Student: The target is a TusA-related sulfurtransferase from Gammaproteobacteria, possibly one domain of it.

Target sequence: MQRVHKLRDIIRASIDQREAFQNNPVSDLNSPTANLEIDARGLACPMPLLKAKQGLSRLDAGQRLRLLATDPGSERDFKTFVKLSEHTLIAFNKQDDVFEYLLEKGEYTSQ

Starting minibinder: DDEEEEEEEILRDLIEFKREIARIASKKIRKKDEDEEEEEEIEWLEDMLKSMSKVIFYFLLKRRQ

Where does the binder sit?

Tutor: Its two helices cover a hydrophobic patch formed by target C45, P46, L49, L50, F81 and L84, bordered by K53, Q54, R76 and D77. All structures and outcomes here are computed, not measured.

Student: I'll name binder residues first, then their target partners. In L14->K + K28->S + D47->E, the original L14 rests on L50, K28 grazes L84 and D47 pairs with R76. Is this variant worth synthesizing for tighter binding?

Tutor: No, predicted binding is far worse, with no reliable pose. A charge beside target L50 may be costly.

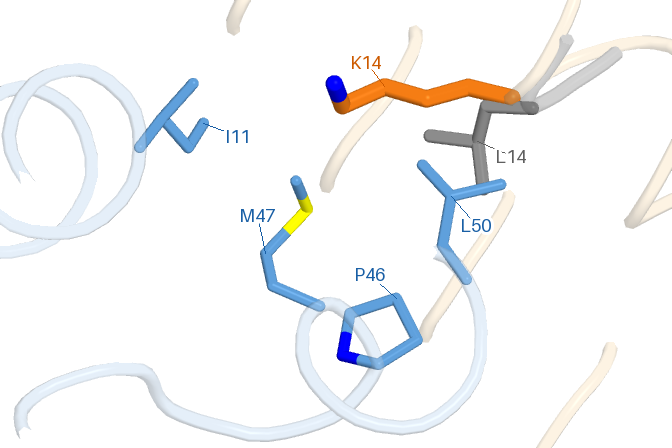
L14->K, overlaid on the parent's pose, with the old side chain gray, the new one orange and target P46, M47 and L50 blue. Only one of the repeated predictions is pictured each time, with dashes for its possible hydrogen bonds; the description keeps to bonds found in a majority of the models.

Student: Could F17->H + K28->E + L45->I + M48->F weaken the interaction? F17 contacts target L49, L50, K53 and F81; M48 contacts C45, P46, L49 and D77; K28 and L45 lie by L84.

Tutor: Yes, it is predicted to weaken greatly, and placement becomes uncertain. Disturbing two broad contacts together may be responsible.

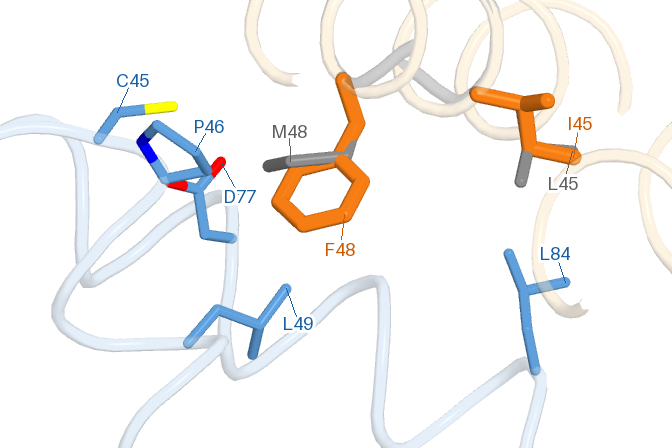
M48->F + L45->I, overlaid on the parent's pose, near target P46, L49 and L84.

Student: Does F17->M + D33->A + E38->A improve on the parent? Only F17 has steady target contacts.

Tutor: No, it is a large predicted step backward. Methionine keeps three partners but misses target F81, suggesting that the ring's reach matters.

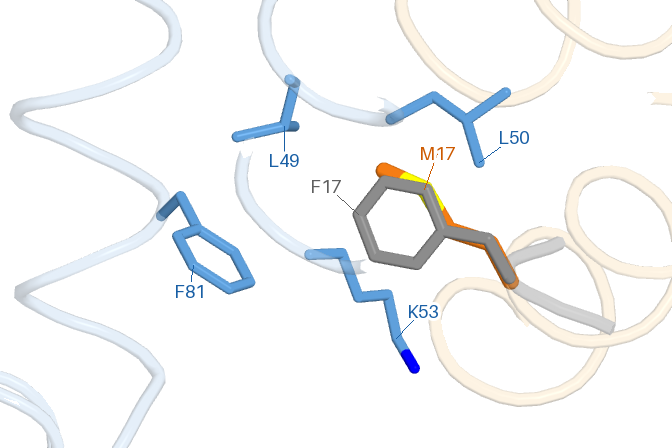
F17->M beside target L49, L50, K53 and F81.

Student: Is I10->V + L14->A + F17->L + M48->K worth making? I10 touches target I15; the others cover the hydrophobic patch.

Tutor: No, expect much weaker binding. L17 retains the ring's partners, while K48 forms a salt bridge with target D77 but leaves C45, P46 and L49. The bridge probably cannot repay the lost packing.

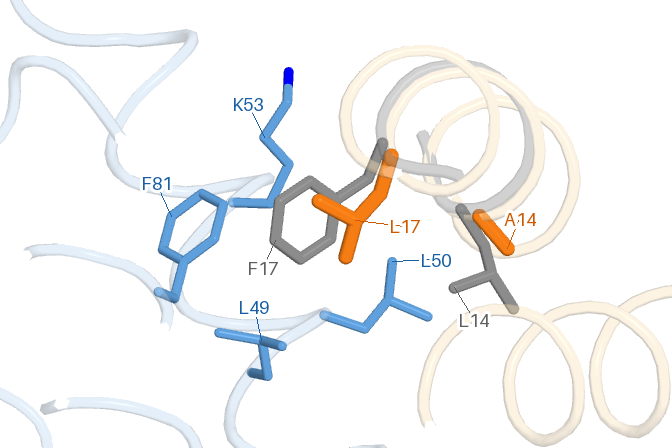
F17->L + L14->A near target L49, L50 and F81, with the parent overlaid on the new pose.

Student: Could D13->Y + F17->W + I24->L weaken binding? Flanking F17, D13 hydrogen-bonds to target Q54 and I24 meets L84.

Tutor: Yes, modelled binding is weaker. Y13 hydrogen-bonds to target K53, but binder W17 and I21 both miss F81. The larger ring may fit poorly.

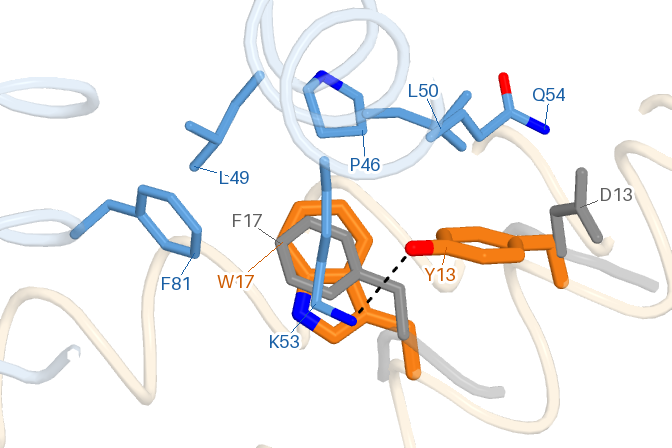
F17->W + D13->Y near target K53, Q54 and F81.

Student: Is I10->V + F17->Q + E40->R + K62->G an improvement? Besides the I10 and F17 contacts, E40 brushes target R76 and K62 faces like-charged R12.

Tutor: No, it is predicted to be far worse, without a dependable pose. Polar glutamine probably suits the hydrophobic patch badly.

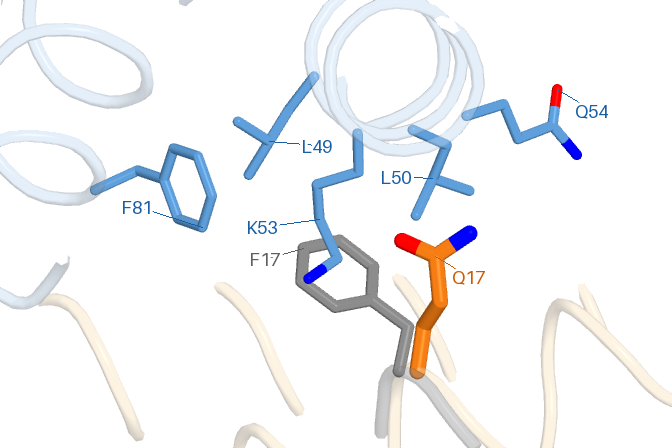
F17->Q beside target L49, L50 and F81.

Student: Does E7->N + W44->I + D47->L + K62->E merit synthesis? E7 and D47 pair with target R12 and R76. W44 spans L49, R76, T80, F81 and L84 and hydrogen-bonds to D77.

Tutor: No, predicted binding falls. I44 reaches only target R76 and T80, and both salt bridges go. Isoleucine likely cannot replace the broad ring and its hydrogen-bond donor.

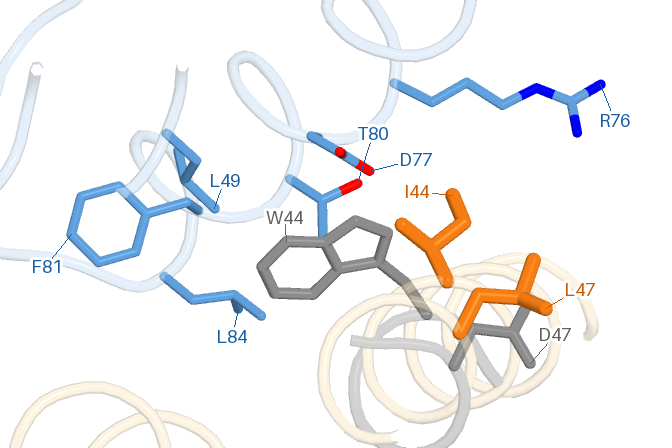
W44->I + D47->L near target R76, D77, T80 and F81.

Student: Could D13->F + E20->Y + K62->E loosen the complex? D13 meets target Q54, E20 pairs with K53, and K62 lies near R12.

Tutor: Yes, that is the prediction. Both rings lie against target K53, and binder E62 pairs with target R8, but these gains may not offset the lost hydrogen bond and salt bridge.

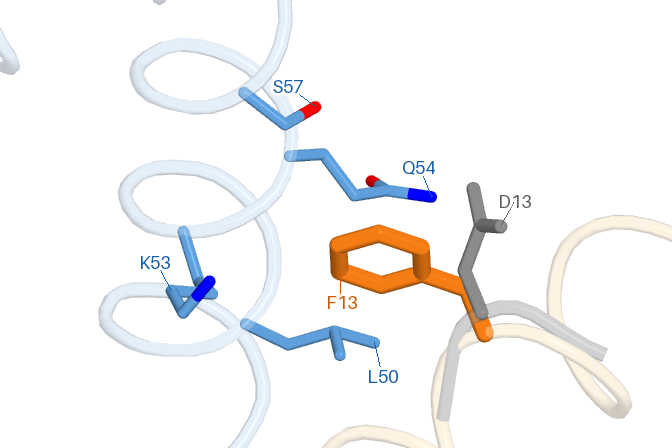
D13->F beside target L50, K53 and Q54.

Student: Does F17->E + K28->Y + S51->W + K62->E beat the parent? S51 only skims target C45 and P46, while F17 sits on the patch.

Tutor: No, it is a major predicted setback, with no trustworthy placement. Burying a carboxylate at binder position 17 is one plausible cause.

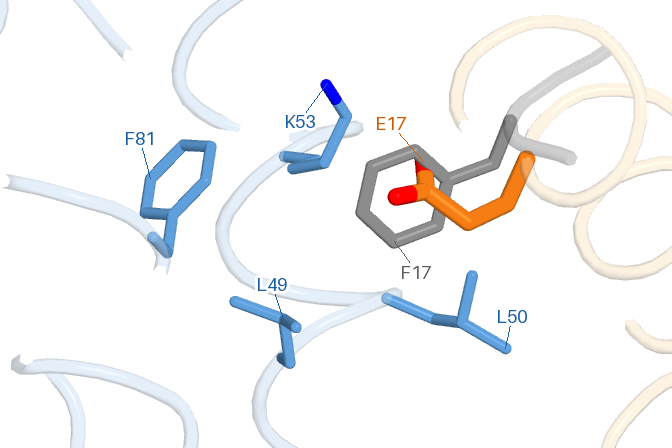
F17->E beside target L49, L50, K53 and F81.

Student: Is L14->F + E41->R + D47->G + Y58->F worth synthesizing? The originals touch target L50, L84, R76 and the L7, R8, I11 cluster, respectively.

Tutor: No, computed binding is far poorer and the pose unresolved. Glycine may destabilize the helix, besides removing a salt bridge.

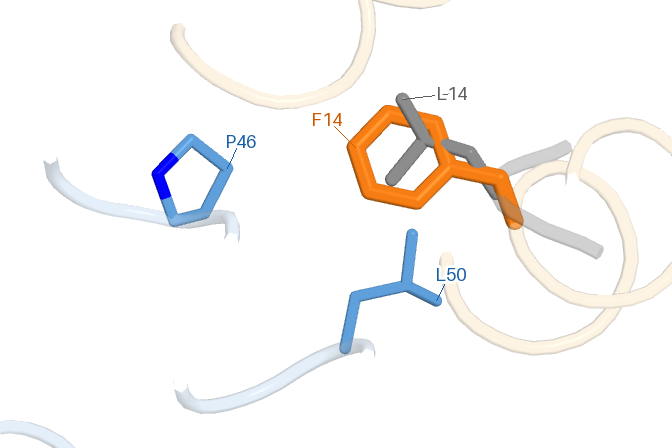
L14->F beside target P46 and L50.

Student: Could F17->I + E20->P + M52->L weaken the interaction? F17 and E20 share target K53, and M52 rests on P46.

Tutor: Yes, sharply, according to the prediction. L52 keeps target P46, but I17 loses L49 and F81, and P20 loses K53. Proline may also distort the helix.

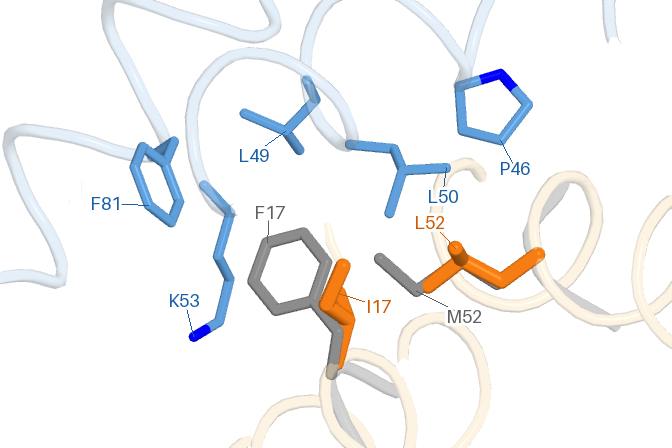
F17->I + M52->L near target P46, L49 and F81.

Student: Is S51->M + M52->N + K62->D an improvement? The first two originals sit by target P46, the third near R12.

Tutor: No, it is predicted to be much worse. M51 reaches target C45 and D62 pairs with R8, yet binder F17 and I21 both leave F81, which may outweigh those gains.

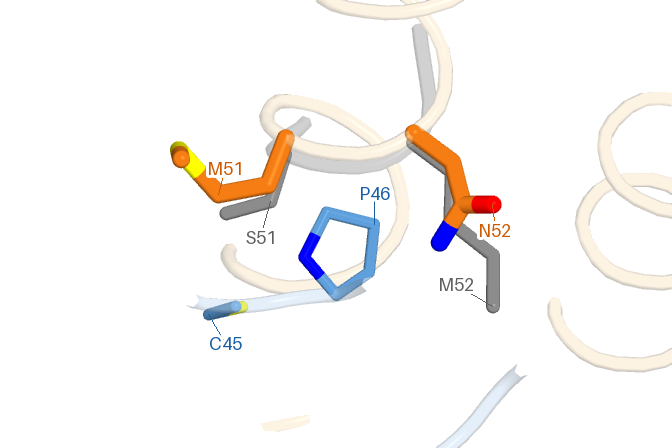
S51->M + M52->N beside target C45 and P46.

Student: Is L14->E + F17->S + E40->K + S51->Q worth making? L14 and F17 share target L50; the others make only glancing contact.

Tutor: No, expect far weaker binding; no convincing pose emerges. Polar replacements probably leave target L50 poorly covered.

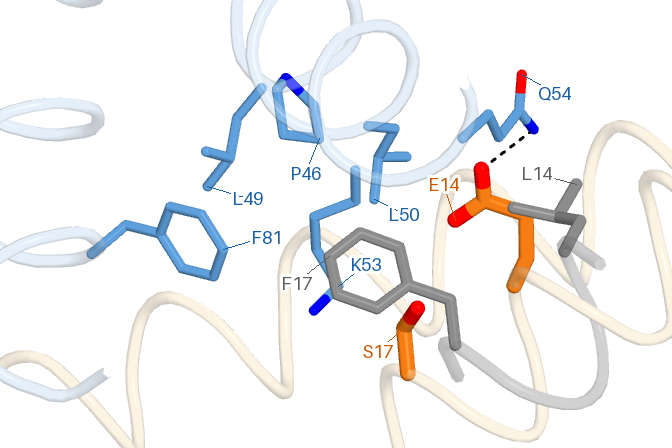
F17->S + L14->E near target L49, L50 and F81.

Student: Could F17->M + I24->A + E41->P + F59->Y weaken binding? Beyond F17's patch contacts, I24 and E41 touch target L84, and F59 touches I11.

Tutor: Yes, the predicted loss is large. Binder M17 and I21 miss target F81, while P41 and Y59 make no steady contact. Thinner packing and a helical proline could both contribute.

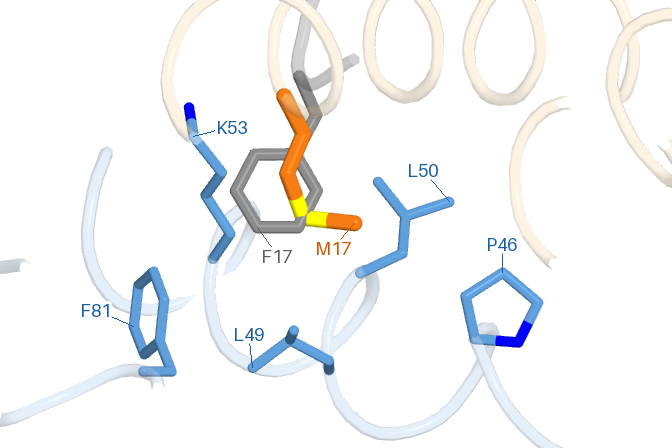
F17->M near target L49, L50 and F81.

Student: Does E7->Y + W44->F + M48->S improve on the parent? E7 pairs with target R12; W44 and M48 share L49 and D77.

Tutor: No, it falls far behind in the prediction. Y7 finds target I11 and I15, but F44 cannot hydrogen-bond to D77 and S48 merely grazes L49, likely leaving the interface underfilled.

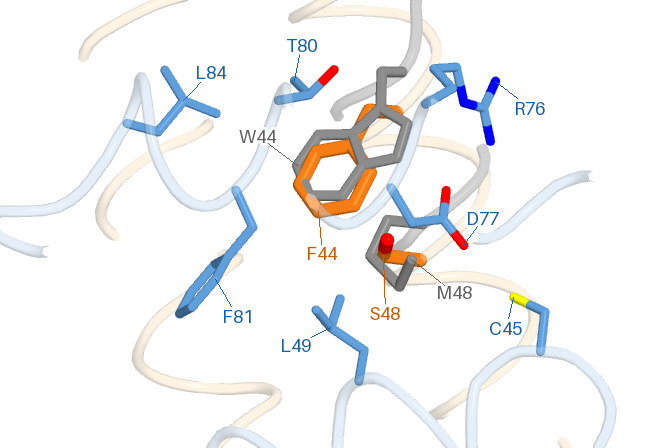
W44->F + M48->S near target L49, D77 and F81.

Student: Does E43->D + M52->V + V55->I + F59->V merit synthesis? E43 brushes target R76, M52 and V55 touch P46, and F59 meets I11.

Tutor: No, predicted binding drops steeply. Those contacts all persist, so they explain little, though binder M48 loses target C45 and D77.

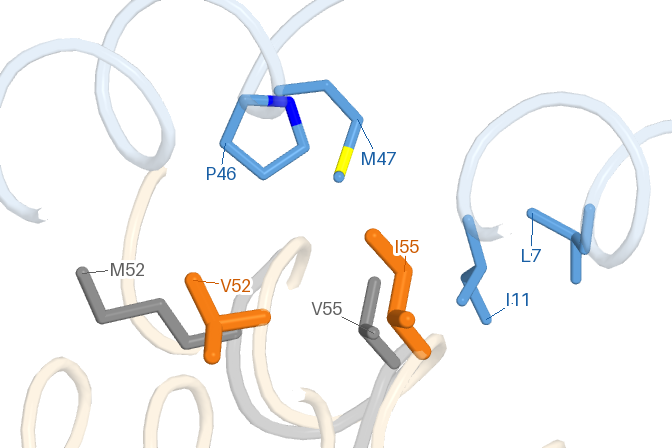
V55->I + M52->V near target P46 and M47.

Student: Could F17->M + I21->F + A25->L + R64->A weaken the interaction? F17 and I21 share target F81; the others lack steady contacts.

Tutor: Unlikely; it is predicted to strengthen it, and this variant becomes the parent. M17 keeps target L50 and K53, while F21 covers L49 and F81. The new ring plausibly supplies what the earlier M17 variants lacked, though no change is isolated.

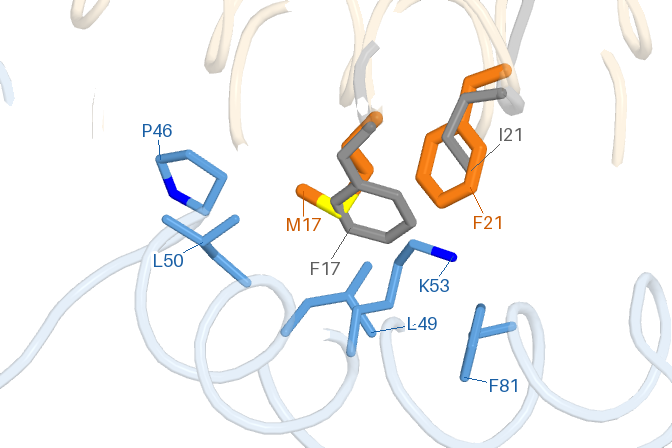
F17->M + I21->F near target L49, L50, K53 and F81.

Student: Is D1->S + K31->A + V55->K an improvement on that parent? Only V55 steadily touches the target, at P46.

Tutor: Yes, a predicted improvement, and these changes are kept. K55 lies against target P46 and M47. With no salt bridge apparent, its long hydrocarbon stem may be what helps, though the other changes could contribute.

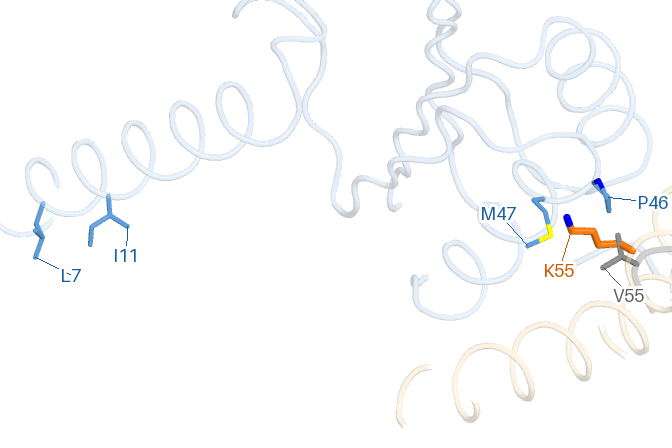
V55->K near target P46 and M47.

Student: Which design comes out best?

Tutor: The one carrying D1->S + F17->M + I21->F + A25->L + K31->A + V55->K + R64->A, whose interface is confidently predicted.

Final sequence: SDEEEEEEEILRDLIEMKREFARILSKKIRAKDEDEEEEEEIEWLEDMLKSMSKKIFYFLLKRAQ

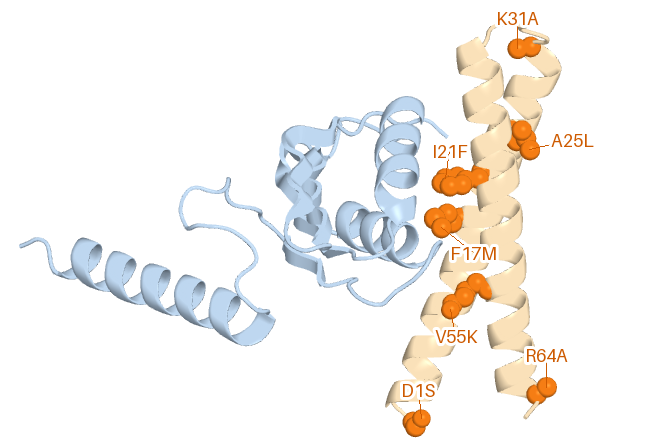
The final complex, with the target pale blue, the binder pale orange and changed side chains as orange spheres.

Student: What does this target want from a binder?

Tutor: The predictions favor a well-covered hydrophobic patch. On the binder's first helix, that means L14 against target L50 and a phenylalanine reaching target L49 and F81, best seen as F21 alongside M17. On the second, they favor W44 for broad packing and its hydrogen bond to target D77, flexible M48 beside it, L45 against target L84, and long M52 and K55 over target P46. Around the rim, binder D13, E20 and D47 complement target Q54, K53 and R76.

Since changes come in groups, individual blame is inferred. Still, the predictions disfavor polar residues at binder positions 14 and 17, smaller side chains at 44 and 48, proline or glycine within the helices, and trading away the rim's salt bridges or the packing on target F81.